# Side-chain preferences of a minibinder for a putative U5 snRNP helicase

The surface covered by the binder is largely helical, with a stretch of aromatic and aliphatic side chains bordered by charged residues and short loops. It belongs to a putative U5 small nuclear ribonucleoprotein helicase from Spirurina, and the sequence used may represent a single domain.

Target: MAHVCLEKVLWCLQATELGRIASHFYCTYETMQTYNQLLKATATEIDLFRIFSMSAEFKHIMVREEEKLELQKLAEHVPVPIKESLEESSAKVNVLLQAYISQLKLEGFALQSDMVFISQSAGRLFRALFEIVLWRGWAHLAQVCDFL

Starting binder, 73 residues in three helices: MSDEFENMSDEEVVEYFKEQSDELSNIFEEAKRNGKISDESAEELLSYKEVARDLIKILQALEHIFIRLKISN

Predicted structure:
């Protein structure tokens, strides 16, 4: 009886919590759904950059043909390996964020413009992802420790 | 998860997340010490602690770049 009710309440709070986090950090609910679907307890740093790169806010960022060689070169110098194909838009976002963090020099003007846009969003998006991690830690702890 | 983030500096936000992660860890360790958590549940909670640590590292990297640019101007 009580065990079934608790699990259902925690499940309902999860959906409400994602909406609250999205509103608080000015990110789309689609991004929050993506983060929630892709984030696992076993996530590594590689996974975190990949998950970030799939944010809906970056849907307009595409790999231009003239950028492919430069992106390939940048990917060789970023601190965290890029596992996606560099022809994928998400790989470009990942590379550009890491290039920003590492202060790598970019030659393409459009590439620099994309990097600036990504960097302006990075802080709030990673904070939103962190809130999901914290909520999962608390929800799991509450589930096993009976915080009624 | 409040409007407080809108008025916090990047450094204050990182410290907030560190404090929240530490609080979770302390409660988890006490529960484990008292035998209230199975080994399987403890492993999952520890995994989320590791994810939180990686996120703090990333947020600190972003903060460091911002501070450096601010100082250079």
């Amino acid at each position: 009886m009580a065990h079934v009710c608790l699990e259902k309440v925690l499940w309902c709070l999860q959906a409400t919590e994602l909406g609250r986090i999205a509103s608080h950090f000015y990110c789309t609910y689609e991004t929050m759904q993506t983060y929630n679907q892709l984030l696992k307890a076993t996530a590594t740093e590689i996974d975190l950059f990949r998950i970030f790169s799939m944010s809906a806010e970056f849907k307009h960022i595409m790999v231009r043909e003239e950028e492919k060689l430069e992106l390939q070169k940048l990917a060789e110098h970023v601190p965290v390996p890029i596992k996606e194909s560099l022809e994928e838009s998400s790989a470009k976002v990942n590379v550009l964020l890491q290039a920003y963090i590492s202060q790598l020099k970019l030659e393409g003007f459009a590439l620099q413009s994309d990097m600036v846009f990504i960097s302006q969003s990075a802080g709030r998006l990673f904070r939103a992802l962190f809130e999901i991690v914290l909520w999962r830690g608390w929800a799991h702890l509450a589930q096993v420790c009976d915080f009624l | 998860m409040s409007d407080e983030f809108e008025n916090m500096s990047d450094e204050e936000v990182v410290e907030y997340f560190k404090e929240q992660s530490d609080e979770l860890s302390n409660i988890f360790e006490e529960a484990k010490r008292n035998g209230k958590i199975s080994d399987e549940s403890a492993e999952e909670l520890l995994s989320y602690k590791e994810v939180a640590r990686d996120l703090i590292k990333i947020l600190q990297a972003l903060e460091h770049i911002f501070i450096r640019l601010k100082i250079s101007n």

All structures here are modelled, and every effect on binding is a computed judgement of the modelled interface, not a measurement. Each design is compared with the parent, the best design up to that point. Mutations always refer to the binder, and the residues they contact are the target's.

## Design 1

The mutation p.Phe17Tyr alters a ring in helix 2 that lies against target Arg127, Phe130, Glu131 and Leu134. It is expected to help, and the design becomes the parent.

Tyrosine keeps these contacts and adds a hydrogen bond to Glu131. The hydroxyl probably suits this boundary between nonpolar and charged surface, even though binder Asp10 loses its salt bridge to Arg127.

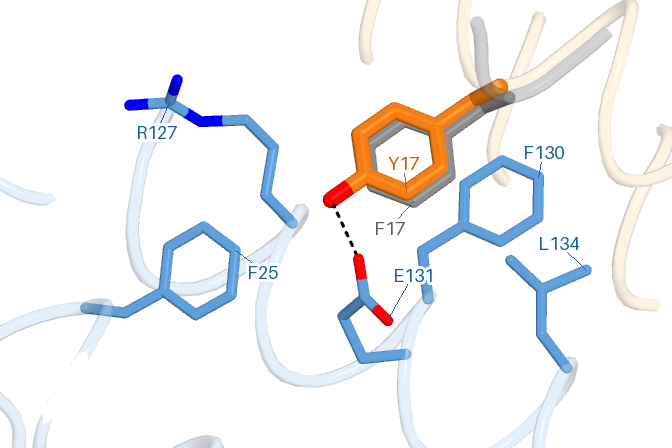
The site of p.Phe17Tyr, with the old side chain in gray, the new one in orange, and target residues including Phe130 and Glu131 in blue. In every panel, a dashed line is a polar contact in that particular model; some don't hold up in repeat predictions, and the text doesn't count them.

## Design 2

In p.Gln20Ser + p.Ile58Val + p.Ile65Asn + p.Leu69Glu, binder Gln20 starts against Leu134, Ile58 against Leu48, Phe49 and Phe126, and Ile65 against Tyr100, Ile101 and Gln103, while Leu69 grazes Tyr100. Predicted binding is essentially unchanged, so the parent stays.

Ser20 still reaches Leu134, but Val58 loses Leu48. Asn65 hydrogen-bonds to Gln103 and the backbone of Tyr100 and Ile101, and Glu69 to Tyr100. Gains and losses may cancel.

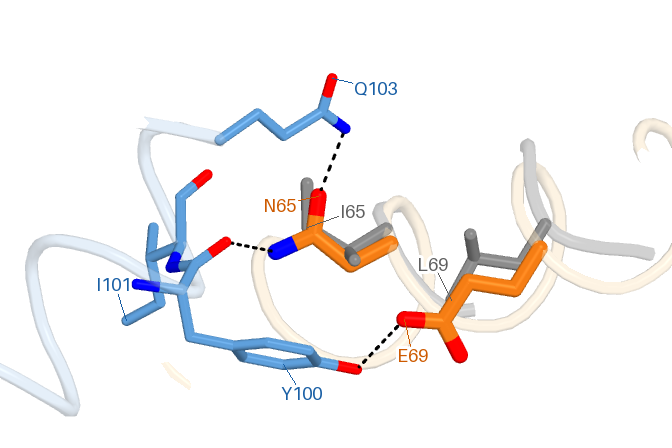
The mutations p.Ile65Asn + p.Leu69Glu beside target Tyr100, Ile101 and Gln103.

## Design 3

With p.Glu23Asp, a helix 2 side chain resting on target Trp138 is shortened. This is expected neither to help nor to hurt, and is not kept. Aspartate only brushes the ring, suggesting that the contact contributes little.

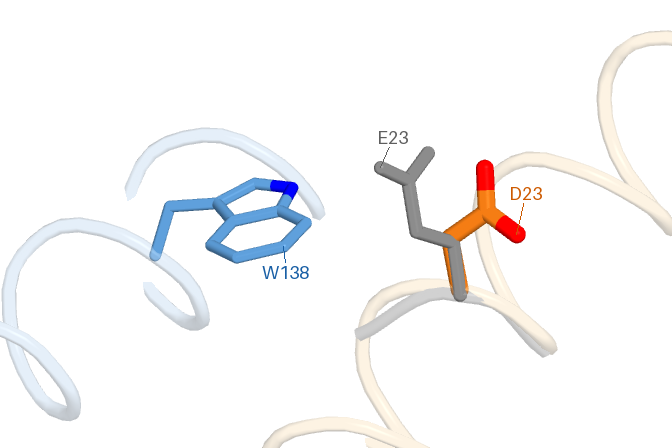
The mutation p.Glu23Asp beside target Trp138.

## Design 4

The combination p.Gln20His + p.Val51Ala + p.Lys57Gln + p.Ile58Leu affects binder Gln20 at Leu134, Val51 at Ala43, Leu48 and Val133, the Lys57 salt bridge to Glu45, and Ile58 at Leu48, Phe49 and Phe126. It is expected to hurt severely and is discarded.

The binder settles differently: His20 and Ala51 merely skim Leu141 and His140 respectively, Gln57 has no stable partner, and Leu58 moves to Leu39, Ala43, Leu48 and Val133. Reduced bulk and altered branching may spoil the fit of helix 3, but no single mutation can be blamed.

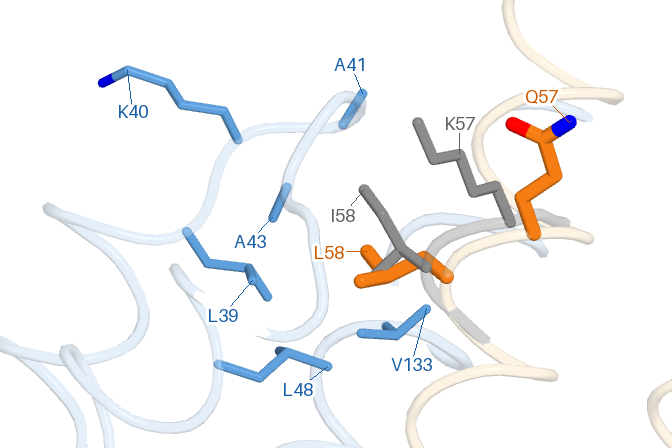
The mutations p.Lys57Gln + p.Ile58Leu near target Leu39, Ala43, Leu48 and Val133, with the old binder laid onto the new pose.

## Design 5

Before p.Ser2Asn + p.Phe5Tyr + p.Tyr17Phe + p.Leu62Gln, binder Ser2 grazes His24, Phe5 meets His24 and Phe25, Tyr17 hydrogen-bonds to Glu131, and Leu62 sits among Tyr100, Ile101 and Ala122. Together the mutations are expected to hurt greatly, and the parent stands.

Asn2 brushes Arg20, Tyr5 takes over the bond to Glu131, and Gln62 retains only Ala122. Binder Asp10 and Glu63 gain salt bridges to Arg127, while Leu59 loses Phe130. Reversing design 1 probably explains only part of the decline, and a polar amide in the nonpolar site at position 62 is a plausible further cause.

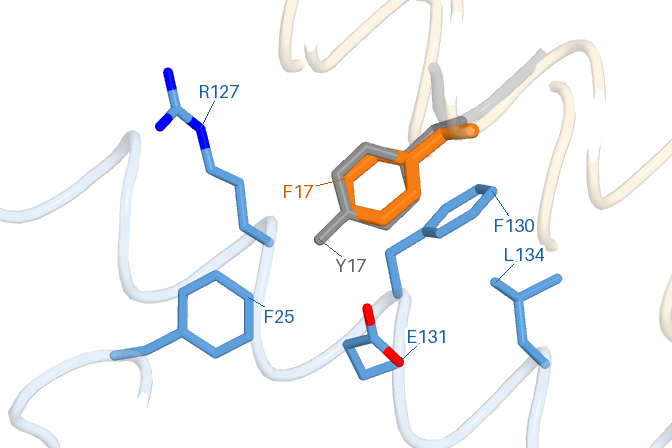
The mutation p.Tyr17Phe among target Arg127, Phe130, Glu131 and Leu134.

## Design 6

The mutation p.Asp54Glu lengthens an acidic helix 3 residue lying against target Glu45. No appreciable effect on binding is expected, and it is dropped. Glu54 places like charges close together and binder Lys57 loses its salt bridge to Glu45, so that pairing appears dispensable.

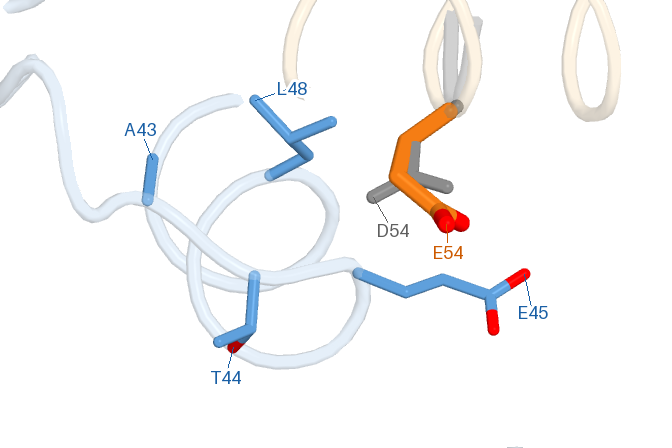
The mutation p.Asp54Glu near target Thr44, Glu45 and Leu48.

## Design 7

In p.Leu24Trp + p.Glu44Leu + p.Leu45Ile + p.Leu62Phe, the original binder residues contact Gly137 and Trp138 (Leu24), His140 (Glu44), Gly137, His140 and Leu141 (Leu45), and Tyr100, Ile101 and Ala122 (Leu62). The set is expected to hurt badly and is not retained.

The binder is repositioned. Trp24 and Leu44 move toward Val144, Ile45 makes no lasting contact, and Phe62 occupies the site formerly held by binder Leu55. The larger rings may not fit the original arrangement, although neither is tested alone.

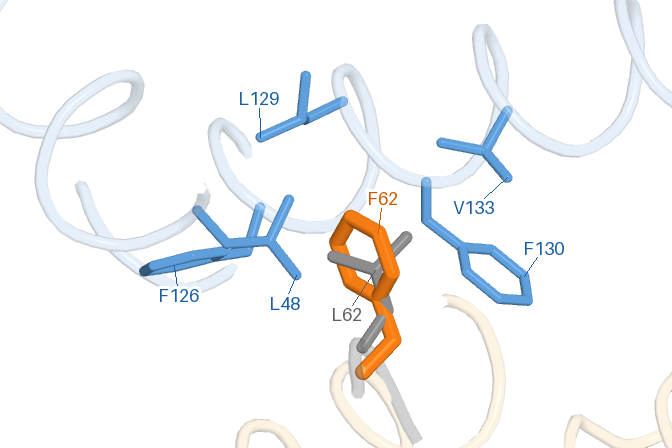
The mutation p.Leu62Phe with target Leu48, Phe126, Leu129, Phe130 and Val133, the old binder laid onto the new pose.

## Design 8

The set p.Ser2Val + p.Leu24Val + p.Leu55Tyr + p.Arg68Glu replaces binder Ser2 near His24, Leu24 on Gly137 and Trp138, Leu55 among Leu48, Phe126, Leu129, Phe130 and Val133, and Arg68, which hydrogen-bonds to Gln103. It is expected to hurt substantially, leaving the parent in place.

The binder cannot be placed reliably, so its new contacts are unknown. Crowding of the nonpolar pocket by Tyr55 is one possible cause among several.

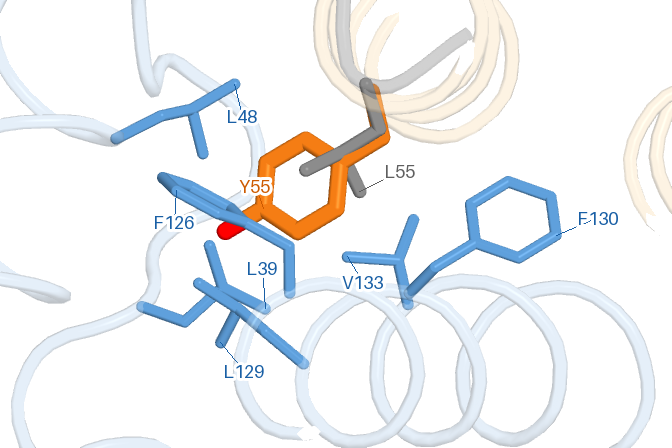
The mutation p.Leu55Tyr with target Leu48, Phe126, Leu129, Phe130 and Val133.

## Design 9

With p.Asp54Tyr, an aromatic ring replaces the acid beside target Glu45. The expected effect is neutral, and the parent is unchanged. Tyr54 spreads over Thr44, Glu45 and Leu48, while binder Met1 and Arg68 lose contacts elsewhere. Position 54 seems indifferent to both charge and size.

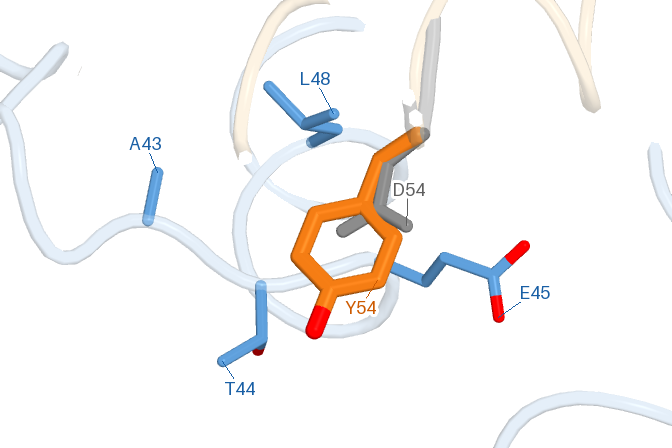
The mutation p.Asp54Tyr beside target Thr44, Glu45 and Leu48.

## Design 10

The mutation p.Ala52Leu enlarges a helix 3 residue whose methyl group meets target Phe130. This is expected to help, and gives the new parent.

Leucine reaches Val133 and Leu134 as well as Phe130, while binder Leu24 gains Leu134 and Tyr48 gains Gly137. It probably fills nonpolar space that alanine leaves open, outweighing contacts lost at binder Met1 and Tyr17.

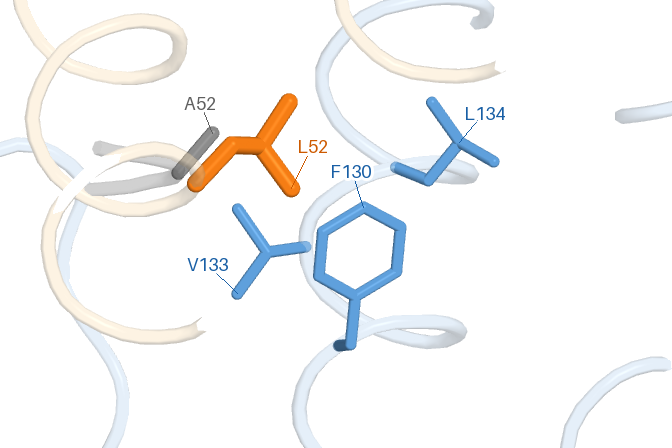
The mutation p.Ala52Leu with target Phe130, Val133 and Leu134.

## Design 11

Near the binder's N-terminus, p.Ser2Thr alters a residue in marginal contact with target His24. Binding is expected to stay much the same, so serine remains. Threonine makes equally slight contact, apparently finding no use for its methyl group.

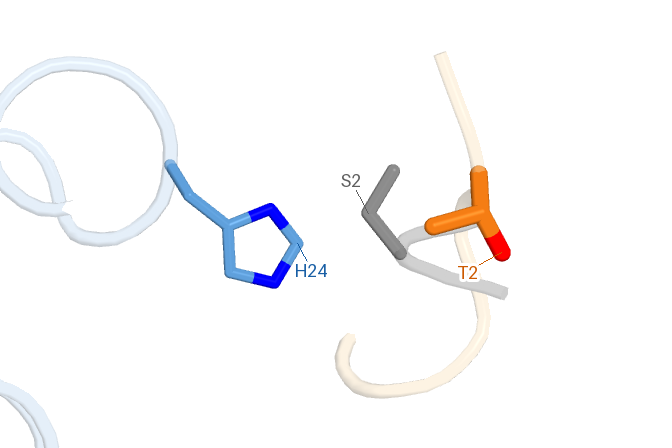
The mutation p.Ser2Thr near target His24.

## Design 12

The mutation p.Lys36Leu removes a charge from a binder loop that skims target Val144. It is expected to make no real difference and is not adopted. Leucine also only skims Val144, probably lying too far out to be usefully buried.

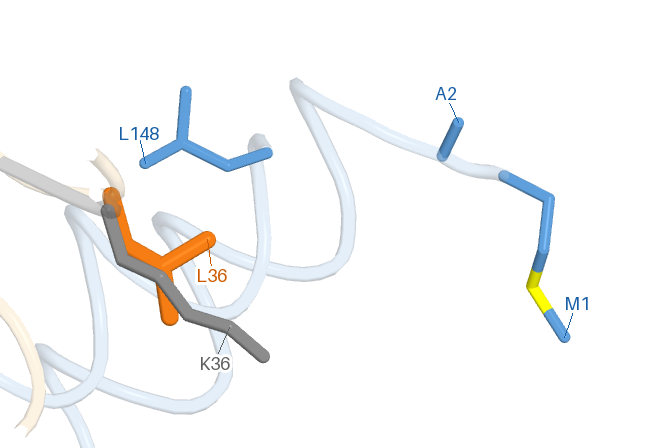
The mutation p.Lys36Leu with target Met1, Ala2 and Leu148.

## Design 13

In p.Leu52His, an imidazole replaces the leucine lying against target Phe130, Val133 and Leu134. This is expected to hurt, and leucine is kept.

The binder shifts, leaving His52 against Leu141. A polar, rigid ring is probably a poor match for a patch that accommodates alanine and favors leucine.

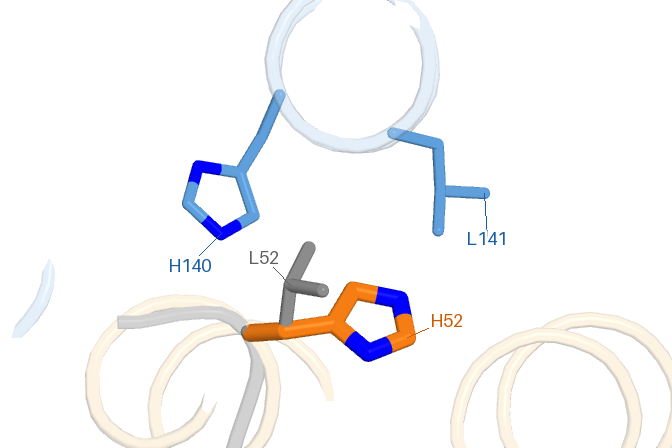
The mutation p.Leu52His near target His140 and Leu141, with the old binder laid onto the new pose.

## Design 14

Late in helix 3, p.Leu69Ile changes the branching of a residue resting on target Tyr100. Predicted binding holds level, and the parent stays. Isoleucine nearly loses the ring, implying that close contact here matters little.

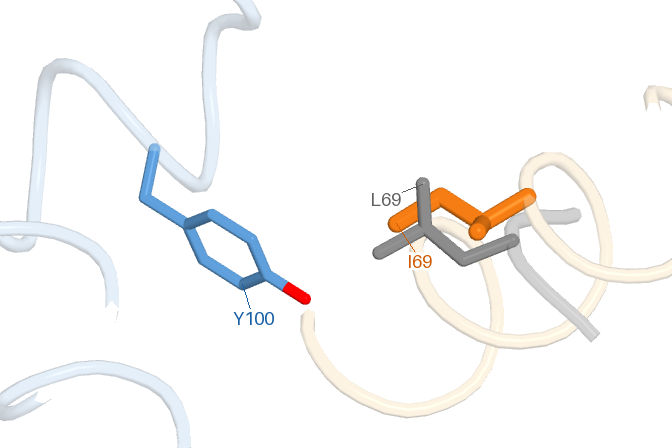
The mutation p.Leu69Ile beside target Tyr100.

## Design 15

The mutation p.Phe66Gln replaces a helix 3 ring that has no consistent target partner. Neither benefit nor harm is expected, and it is set aside. Glutamine just reaches Tyr100, so the side chain seems peripheral in either form.

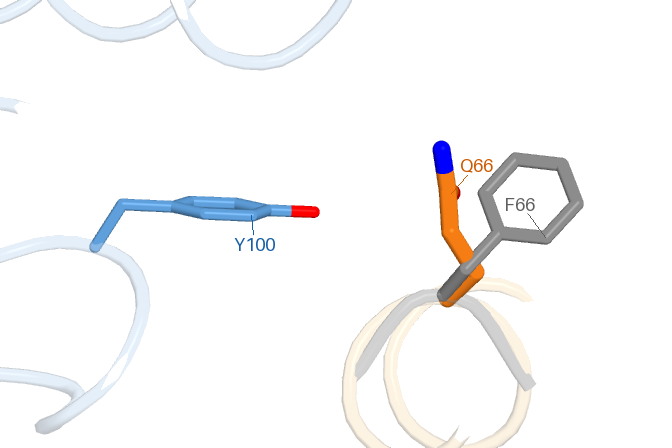
The mutation p.Phe66Gln near target Tyr100.

## Design 16

In helix 1, p.Glu6Gln neutralizes a residue that lightly touches target Tyr26. The design is expected to bind about as well as the parent, which is retained. Gln6 has no persistent contact, and there is probably little here to lose.

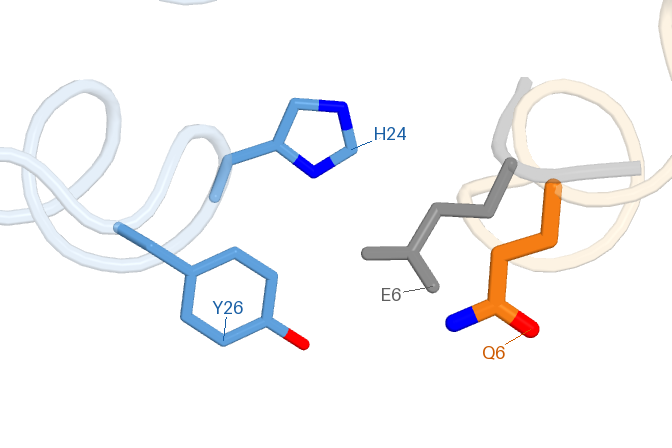
The mutation p.Glu6Gln near target His24 and Tyr26.

## Design 17

The mutations p.Glu44Tyr + p.Tyr48Gln + p.Leu55Ile + p.Ile65Ser run along helix 3. Binder Glu44 contacts His140, Tyr48 meets Ala41, Arg136 and Gly137, Leu55 fills the pocket around Phe126 and Phe130, and Ile65 lies against Tyr100 and Ile101. The combination is expected to help and becomes the parent.

Tyr44 spans Ala41 and His140, and Gln48 touches Ala41 and Val133. Ile55 stays in the pocket but loses Val133, while Ser65 hydrogen-bonds to the backbone of Tyr100 and Ile101. Binder Ser41 also gains a hydrogen bond to His140. Better contact at both ends of the helix may explain the result, but credit cannot be divided, and similar backbone bonds from Asn65 bring no net gain in design 2.

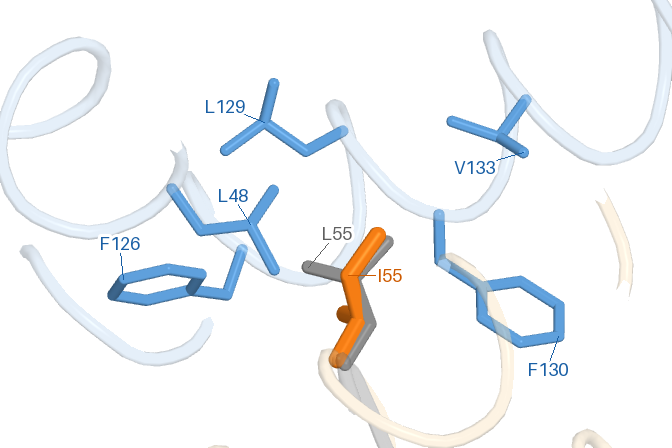
The mutation p.Leu55Ile among target Leu48, Phe126, Leu129, Phe130 and Val133.

## Design 18

The mutation p.Leu69Glu, now alone, puts an acid in place of the leucine against target Tyr100. It is expected to leave binding about the same and is not carried forward. Glutamate hydrogen-bonds to Tyr100, apparently an even exchange for the nonpolar contact.

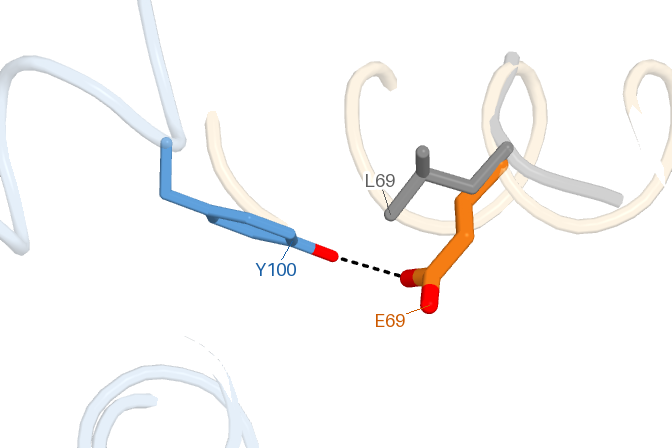
The mutation p.Leu69Glu beside target Tyr100.

## What the predictions favor

The best design overall is design 17, carrying p.Phe17Tyr + p.Glu44Tyr + p.Tyr48Gln + p.Ala52Leu + p.Leu55Ile + p.Ile65Ser. It is predicted to bind far better than the starting binder, and its interface is modelled with confidence.

Final binder: MSDEFENMSDEEVVEYYKEQSDELSNIFEEAKRNGKISDESAEYLLSQKEVLRDIIKILQALEHSFIRLKISN

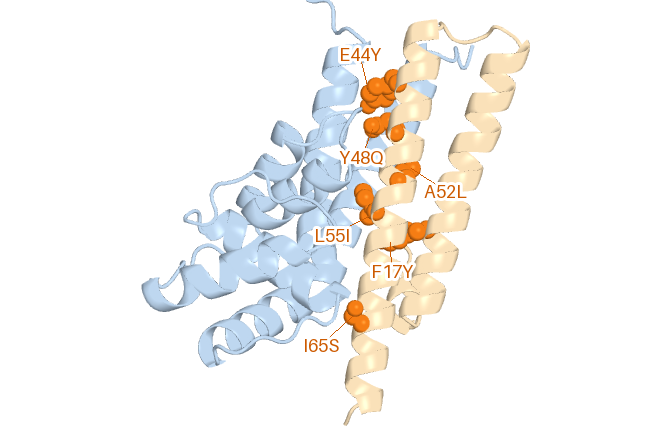
The whole final complex, with the target in pale blue, the binder in pale orange, and side chains that differ from the start as orange spheres.

The predictions favor an aliphatic face on helix 3. Binder Val51, Leu52, Ile55, Ile58 and Leu59 cover the surface around target Leu48, Phe126, Phe130 and Val133, and Leu62 extends it to Tyr100, Ile101 and Ala122. Binder Leu24, Ile27 and Leu45 cover the region around target Gly137 and Trp138. The clearest individual preferences are leucine at position 52 and tyrosine at 17, which hydrogen-bonds to target Glu131. Tyr44, Gln48, Ile55 and Ser65 are supported only as a group.

Single mutations at binder positions 2, 6, 23, 36, 54, 66 and 69 have little predicted effect, and an added contact there is no guarantee of gain. The predictions argue against histidine at 52. Less certainly, since they occur only in combinations, they disfavor large rings at 24, 55 and 62, glutamine at 62, and alanine at 51 with leucine at 58. This target appears to prefer medium-sized aliphatic side chains across its nonpolar center, with hydrogen-bonding groups at the margins.